Substitutions in a minibinder against a putative addiction module antidote protein

The target was a putative addiction module antidote protein from Alphaproteobacteria.

Target sequence: MNTRIKDFDASKYLATTEDHAELLSDALETKHAGYIAAALGTVAKSRGIAQLAAETGLSRQALHKALSENGNPTLDTILRVVDALGLQLAAKPQEVEHA

Starting binder sequence: SRDARVERELDRGEVNREESPFAMLDRIEREIRTGKLKPSQWSFTLYLADSGRIVLVRGDELPLFVDLSEAALKVFIKRVIRLQALIRVIAARQ

Modelled complex:
């Protein structure tokens, strides 16, 4: 047998608005800025950076920088991306639990 | 290369049959929580084989086929993304 492999692209399996919402919610629960930025980057890749840039009115370069591993997206950038994804942010009381 | 090693192991049927895909992720997550290993040693990746099967590979460990239903696969992939991002975040803080 001549098995060949290539890198798996997980973003292709996160196509729905529900998938994007779930990934973003999980990222926000970590309270880690780097993880949140990386998660938004994964969602952006799933959407297509060019398509997301068109819908947000942001440049492709701005999105790439903001949603990179070491990015620090502004709140405005986050809100524009979330809106283009068909999502909205909401605050909920924090649950006091560790198990 | 790692790709070539993994391809040879897959051709020879040298695969991890001792764990389910989720059990392997549980093991990696435990190692992260205990802090016993360096973040680089927690790292893993997914490959797509010609057959359409997904393969989980970590370091020099034998490859593991991720043969899951569509619903279970989506859950698995989301967990993989979360875990890989956590490894990256923790590694960046060190």
């Amino acid at each position: 047998m001549n098995t060949r492999i290539k890198d798996f692209d997980a973003s292709k399996y996160l196509a729905t608005t529900e998938d994007h919402a779930e990934l973003l919610s999980d990222a926000l629960e970590t309270k880690h800025a780097g993880y949140i930025a990386a998660a938004l980057g994964t969602v952006a890749k799933s959407r297509g950076i060019a398509q997301l840039a068109a819908e947000t009115g942001l440049s492709r370069q701005a999105l790439h920088k903001a949603l990179s591993e070491n990015g620090n997206p502004t709140l405005d950038t986050i809100l524009r991306v979330v809106d283009a994804l068909g999502l909205q942010l909401a605050a909920k009381p924090q649950e006091v639990e560790h198990a | 290369s790692r790709d070539a090693r993994v391809e040879r192991e897959l051709d020879r049927g040298e695969v991890n049959r001792e764990e389910s895909p989720f059990a392997m992720l549980d093991r990696i997550e435990r190692e992260i929580r205990t802090g016993k290993l360096k973040p680089s040693q927690w790292s893993f990746t997914l490959y797509l084989a010609d057959s359409g099967r997904i393969v989980l590979v970590r370091g020099d460990e034998l490859p593991l086929f991720v043969d899951l239903s569509e619903a279970a696969l989506k859950v698995f992939i989301k967990r993989v993304i979360r875990l890989q991002a956590l490894i990256r975040v923790i590694a960046a803080r060190q």

No binding measurements were used here; every structure and every effect was predicted by computation.

The first candidate changed binder Leu86 to Glu in the third helix, where the leucine had only grazed target Tyr35. It ranked better than the starting binder. Glu86 formed no persistent contact with the target, but binder Lys74 now lay against target Leu14 and Asp19, and binder Ile54 reached target Tyr13, while binder Ile81 left target Leu14. Any benefit may have been indirect, since the new side chain's own contacts did not explain it. This candidate became the parent sequence, the basis for further substitutions and comparisons.

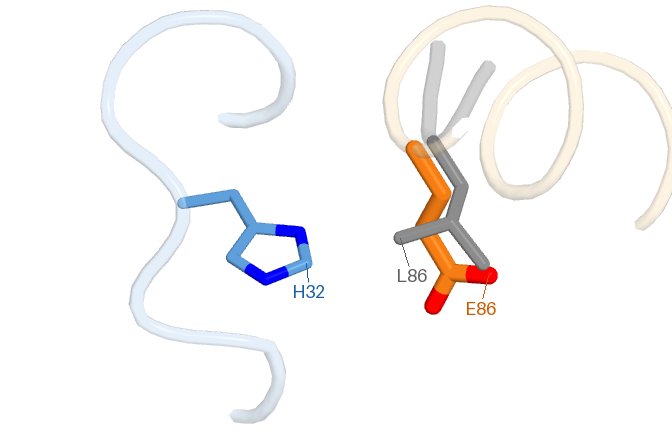
Leu86 to Glu with target His32, showing the old side chain in gray, the new one in orange and the target residue in blue. Here and below, any dashes link polar atoms that lie close in one sampled model; only those that persist from model to model count as bonds in the text.

One turn earlier in that helix, binder Arg82 rested on target Thr30 and Tyr35. Changing Arg82 to Val left the ranking about where it was. The valine touched target Ala27 instead, and binder Val89 picked up target Tyr35, so the new contacts may have offset those lost. The parent sequence kept its arginine.

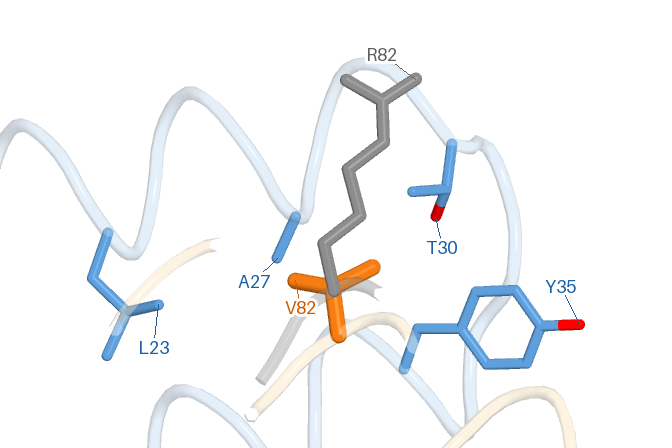
Arg82 to Val, with target Leu23, Ala27, Thr30 and Tyr35.

The next candidate combined Lys78 to Glu with Arg82 to Lys, both in the third helix. Lys78 had contacted target Leu14, Glu22 and Leu23 and formed salt bridges with Asp19 and Glu22, while Arg82 had met target Thr30 and Tyr35. The calculation strongly disfavored the pair, and it was dropped. Glu78 put a negative charge near target Asp19, Lys82 found no lasting partner, and binder Lys74 no longer lay against target Leu14 and Asp19. Trading attraction for repulsion was a likely cause, although this candidate could not separate the two substitutions.

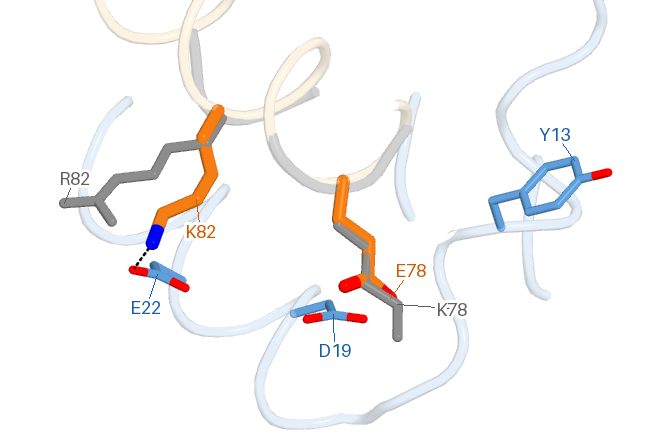
Lys78 to Glu and Arg82 to Lys, with the old binder laid onto the new pose and target Tyr13, Asp19 and Glu22 drawn.

Leu48 to Glu, in the binder's first strand, came together with Ile54 to Ala, in the second. Leu48 had touched target Lys6 and shared a backbone hydrogen bond with it; Ile54 had contacted target Phe8 and Tyr13. The predicted effect was negative, and neither was kept. Glu48 preserved the Lys6 contacts and added a salt bridge to target Lys12, but Ala54 reached only Phe8. Binder Lys74 also lost target Leu14, and binder Val89 lost target His32. Poorer cover of the aromatic rings may have outweighed the new charge pair, though neither substitution was tested alone.

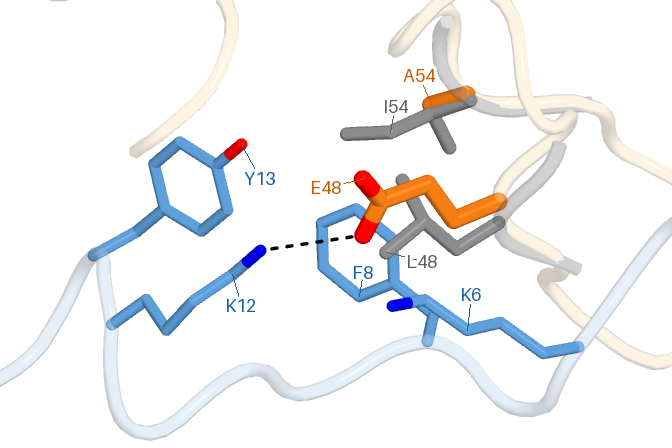
Leu48 to Glu and Ile54 to Ala, with target Lys6, Phe8, Lys12 and Tyr13.

In the binder's first helix, Asp11 sat against target Asn2 and Thr3 and hydrogen-bonded to both the backbone and the side chain of Thr3. Asp11 to Ser made no clear difference to the prediction and was not carried forward. Serine retained the bond to the Thr3 backbone, which suggested that a small polar group could suffice here. Elsewhere, binder Arg82 lost contact with target Thr30.

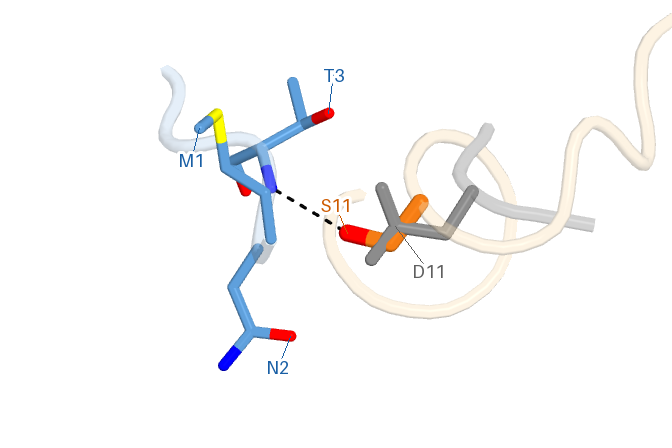
Asp11 to Ser, with target Met1, Asn2 and Thr3.

Ile77 to Tyr altered a third-helix residue that lay among target Phe8, Ala10, Tyr13 and Leu14. By the model, this candidate was less likely to bind. Tyrosine touched the same residues, but the surroundings rearranged: despite some new contacts from binder Leu48 and Ile81, target Tyr13 lost binder Ile54 and Leu73, and binder Lys74 fitted less closely against target Asp19. The ring was probably too bulky for a hydrophobic patch that isoleucine already filled. Ile77 stayed.

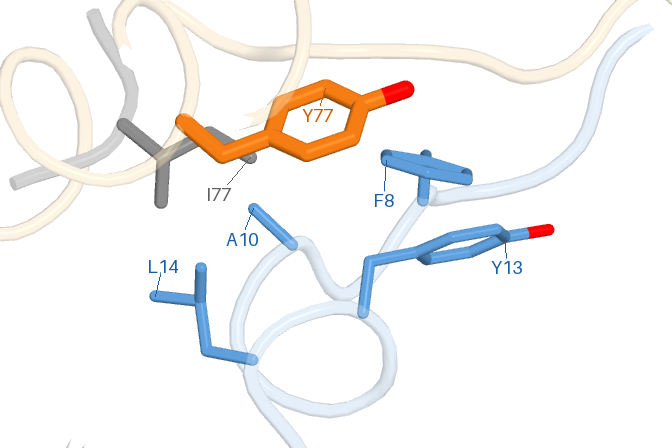
Ile77 to Tyr, with target Phe8, Ala10, Tyr13 and Leu14.

Another candidate changed Lys78 to Arg, replacing the binder lysine that bridged to target Asp19 and Glu22 and also touched Leu14 and Leu23. The substitution was expected to help. Arginine lay along target Glu22 and Leu23 and formed salt bridges with Glu22 and Asp26. Its longer reach and broad, positively charged guanidinium group probably suited this acidic face of the target helix. Arg78 joined Glu86 in the parent sequence.

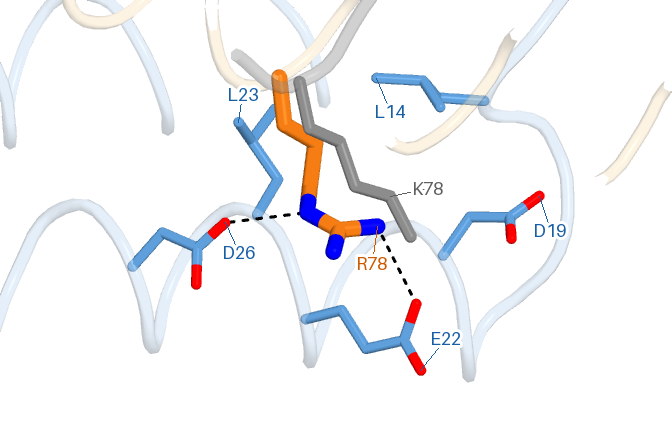
Lys78 to Arg, with target Leu14, Asp19, Glu22, Leu23 and Asp26.

Toward the end of the third helix, binder Arg88 leaned on target Glu69, a loop residue, and formed a salt bridge with it. Arg88 to Asn ranked about level with the parent sequence and was not adopted. The shorter, neutral asparagine only brushed Glu69, implying that the salt bridge had contributed little.

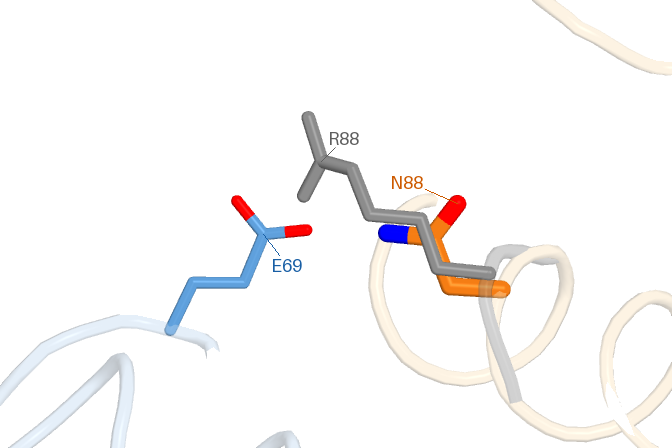
Arg88 to Asn, with target Glu69.

Arg78 to Trp replaced the binder side chain that touched target Leu23 and paired with Glu22 and Asp26. This candidate ranked far worse and was discarded. Tryptophan contacted target Leu14, Asp19 and Glu22 but could form no salt bridge. Binder Lys74 lost its close fit against target Leu14 and Asp19, and binder Ile54 parted from target Tyr13. Both the missing charge and crowding by the large ring plausibly contributed.

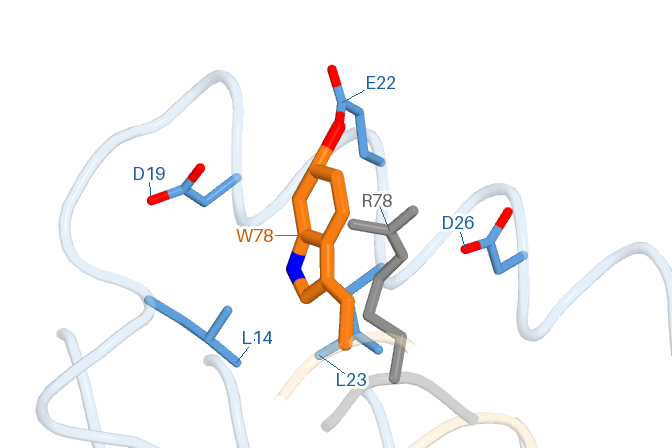
Arg78 to Trp, with target Leu14, Asp19, Glu22, Leu23 and Asp26.

Binder Asp50, in the loop after the first strand, touched target Arg4 and hydrogen-bonded to its backbone through both main chain and side chain. The predicted effect of Asp50 to Gln was neutral. Only the bond between the two backbones survived, suggesting that the aspartate's side-chain contacts were dispensable. The parent sequence was unchanged.

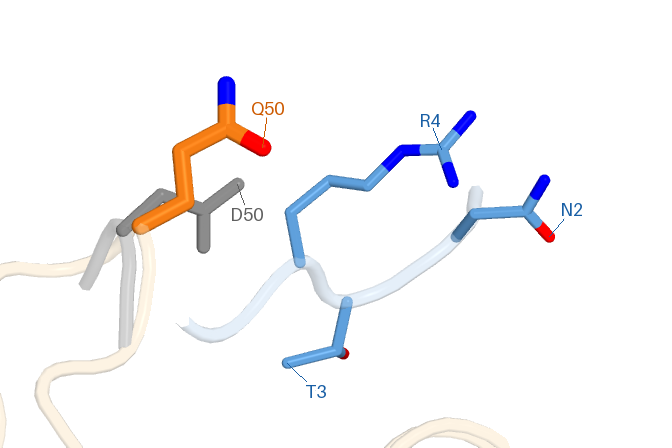
Asp50 to Gln, with target Asn2, Thr3 and Arg4.

Arg88 to Lys returned to the binder residue paired with target Glu69. The calculation neither favored nor disfavored it, so Arg88 remained. Lysine maintained the salt bridge, though with less close contact. Since arginine, lysine and asparagine all ranked alike, this position seemed to depend little on charge.

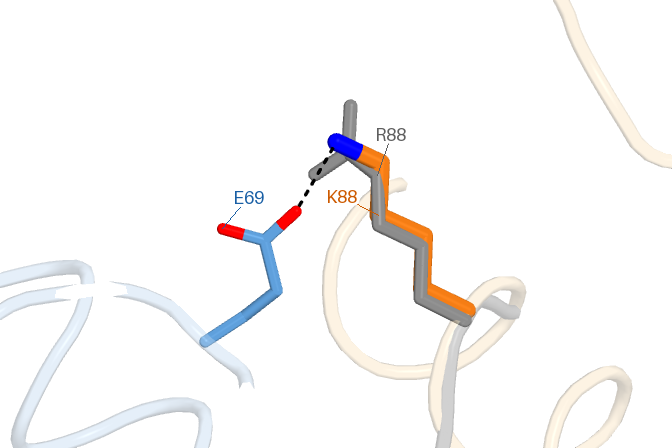
Arg88 to Lys, with target Glu69.

Next came Arg78 to Glu, at the binder position that lay against target Leu23 and bridged to Glu22 and Asp26. It was expected to hurt badly and was rejected. The glutamate sat near the like charges of target Asp19 and Glu22, and binder Ile54 and Lys74 lost the same contacts as with tryptophan. Repulsion probably compounded the loss of the salt bridges. Made alone, this substitution also suggested that Glu78 could have accounted for the earlier result of Lys78 to Glu with Arg82 to Lys.

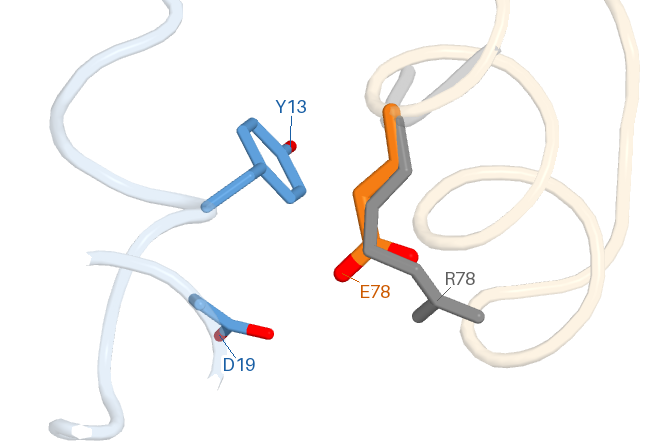
Arg78 to Glu, with the old binder laid onto the new pose and target Tyr13 and Asp19 drawn.

In the first strand, Leu48 to Arg replaced the leucine that rested on target Lys6 and paired with its backbone. The ranking hardly moved, and the substitution was left out. The backbone hydrogen bond persisted even though arginine brought a positive charge near Lys6, and binder Asp11 gained contacts with target Met1 and Asn2. Position 48 appeared to act mainly through its backbone.

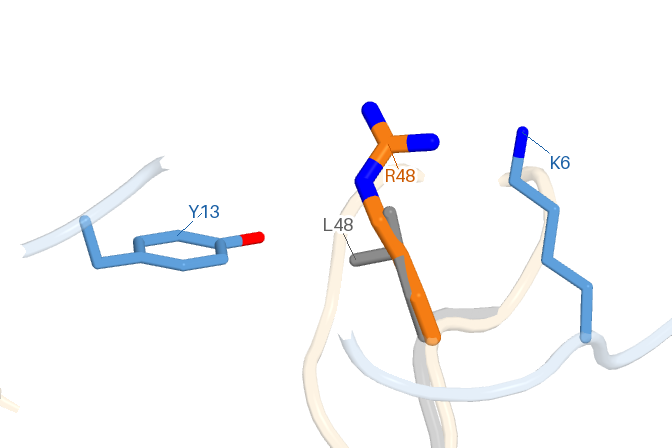
Leu48 to Arg, with target Lys6 and Tyr13.

Asp11 to Ser was then tried in the parent sequence containing Arg78, where the aspartate still touched target Asn2 and hydrogen-bonded to Thr3. By the model, binding was about as likely as before. Serine bonded to the backbone of target Met1 and Thr3, while binder Ile77 lost target Ala10. A hydroxyl again seemed an adequate stand-in for the carboxylate, but Asp11 was retained.

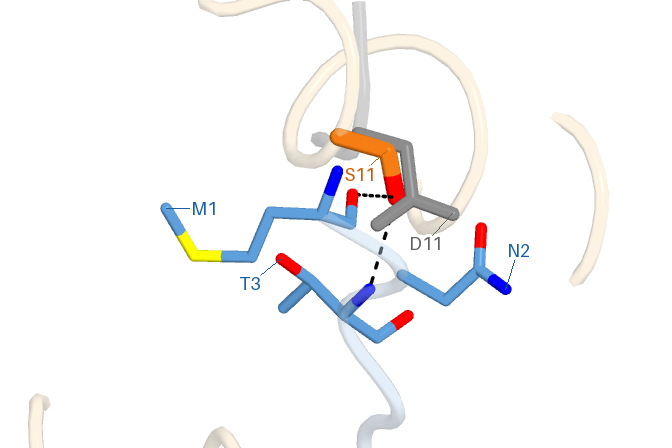
Asp11 to Ser, with target Met1, Asn2 and Thr3.

Asp11 to Leu was combined with Lys74 to His. Asp11 had made its usual contacts with target Asn2 and Thr3, while Lys74, in the third helix, had lain against target Leu14 and formed a salt bridge with Asp19. The predicted effect was strongly negative, and both were dropped. Leu11 touched Thr3 without hydrogen bonding. His74 hydrogen-bonded to target Asp19 and the Tyr13 backbone but made no salt bridge, and binder Arg78 and Ile81 lost target Leu23 and Tyr35, respectively. The missing polar bonds at position 11, the missing charge at position 74, or both could have been responsible.

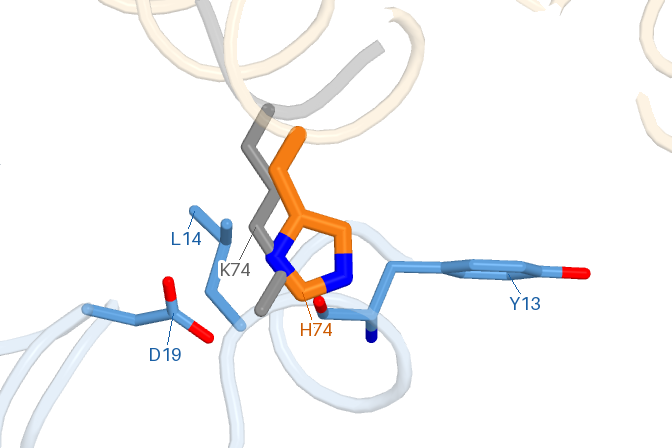
Lys74 to His, with target Tyr13, Leu14 and Asp19.

Another candidate paired Phe65 to Leu, in a binder loop, with Val89 to Asp, late in the third helix. Neither old residue had a consistent target contact in the parent sequence. The calculation favored this combination. Leu65 made no lasting contact either, but Asp89 and binder Glu86 both settled against target His32. In addition, the backbone of binder Arg78 hydrogen-bonded to target Tyr35, and binder Ile81 reached target Ala38. A polar residue beside the histidine may have seated the helix better, although an indirect effect of Leu65 could not be excluded. Both substitutions entered the parent sequence.

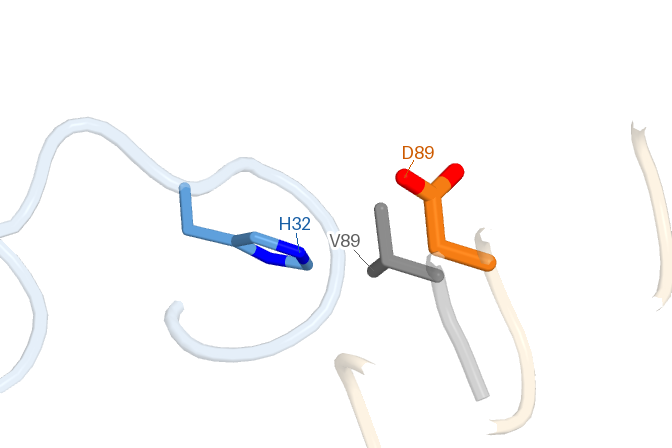
Val89 to Asp, with target His32.

Binder Tyr47, in the first strand, lay over target Ile5 and Lys6. Tyr47 to Val was expected neither to help nor to hurt, and it was not kept. Valine touched only Ile5, so a small hydrophobic side chain well suited to a strand was apparently enough.

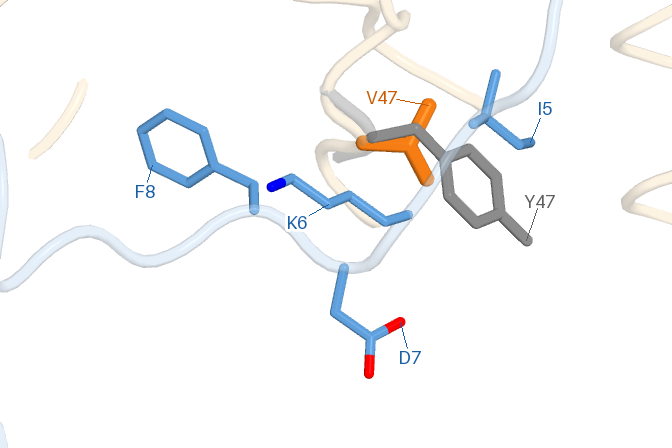
Tyr47 to Val, with target Ile5, Lys6, Asp7 and Phe8.

Arg82 to Val was repeated in the updated parent sequence, where the arginine still rested on target Thr30 and Tyr35. This time it ranked worse, and Arg82 stayed. Valine merely skimmed target Ala27, Thr30 and Tyr35. Despite some new contacts elsewhere, binder Arg78 lost its backbone bond to target Tyr35, and binder Ile81 lost target Tyr35 and Ala38. The long arginine may have supported a helix placement that the earlier parent sequence lacked, which would explain why the same substitution had been neutral there.

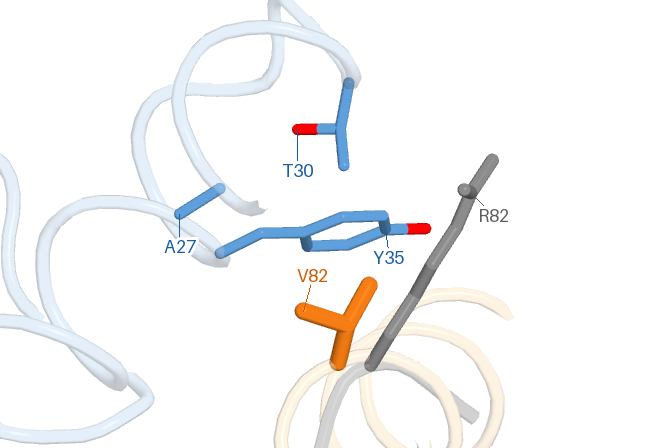
Arg82 to Val, with target Ala27, Thr30 and Tyr35.

Tyr47 to Trp enlarged the binder ring that covered target Ile5 and Lys6. The candidate ranked about the same as the parent sequence and was not adopted. Tryptophan extended the contact to target Asp7, but the backbone hydrogen bond between binder Leu46 and target Phe8 disappeared. Taken with the valine result, this suggested that extra bulk at position 47 brought no net gain.

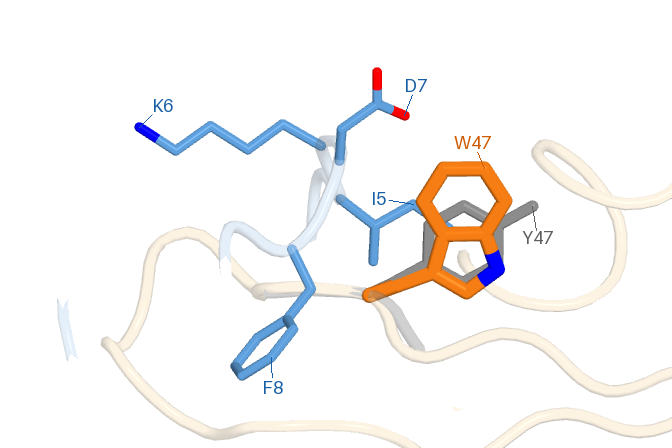
Tyr47 to Trp, with target Ile5, Lys6, Asp7 and Phe8.

The best design overall carried Phe65 to Leu, Lys78 to Arg, Leu86 to Glu and Val89 to Asp. It ranked far better than the starting binder, and its interface was predicted with confidence.

Final binder sequence: SRDARVERELDRGEVNREESPFAMLDRIEREIRTGKLKPSQWSFTLYLADSGRIVLVRGDELPLLVDLSEAALKVFIRRVIRLQAEIRDIAARQ

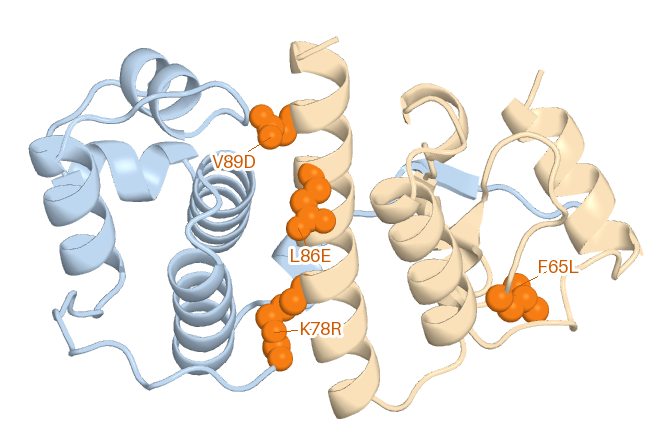
The whole final complex, with the target in pale blue, the binder in pale orange and the side chains that differ from the start as orange spheres.

The predictions most clearly favored positive charge facing the target's acidic helix at Asp19, Glu22 and Asp26. At binder position 78, arginine ranked above lysine, while glutamate and tryptophan were strongly disfavored. Binder Lys74 supplied a further salt bridge to target Asp19, although it was never varied alone. Beside these charges, the calculation favored moderately sized hydrophobic side chains against target Phe8, Ala10, Tyr13 and Leu14: isoleucine ranked above tyrosine at binder position 77, and the paired substitution that shortened binder Ile54 ranked worse. Farther along the third helix, the best design placed binder Ile81, Arg82 and Ala85 against target Tyr35, with arginine preferred to valine in that setting. Acidic residues at binder positions 86 and 89 lay against target His32, though the contribution of Asp89 was not isolated.

The target's N-terminal segment was held in the model by backbone hydrogen bonds from binder Leu46, Leu48 and Asp50, and by contacts from the first helix. Single side-chain substitutions at binder positions 47, 48 and 50 were tolerated, as were those at position 88 across the interface. Position 11 accepted aspartate or serine, both able to hydrogen-bond to target Thr3, whereas leucine appeared only in a strongly disfavored pair. Overall, the predictions favored keeping the strand pairing and the close fit of the third helix, and avoiding a bulky ring at position 77 or the loss of positive charge at position 78.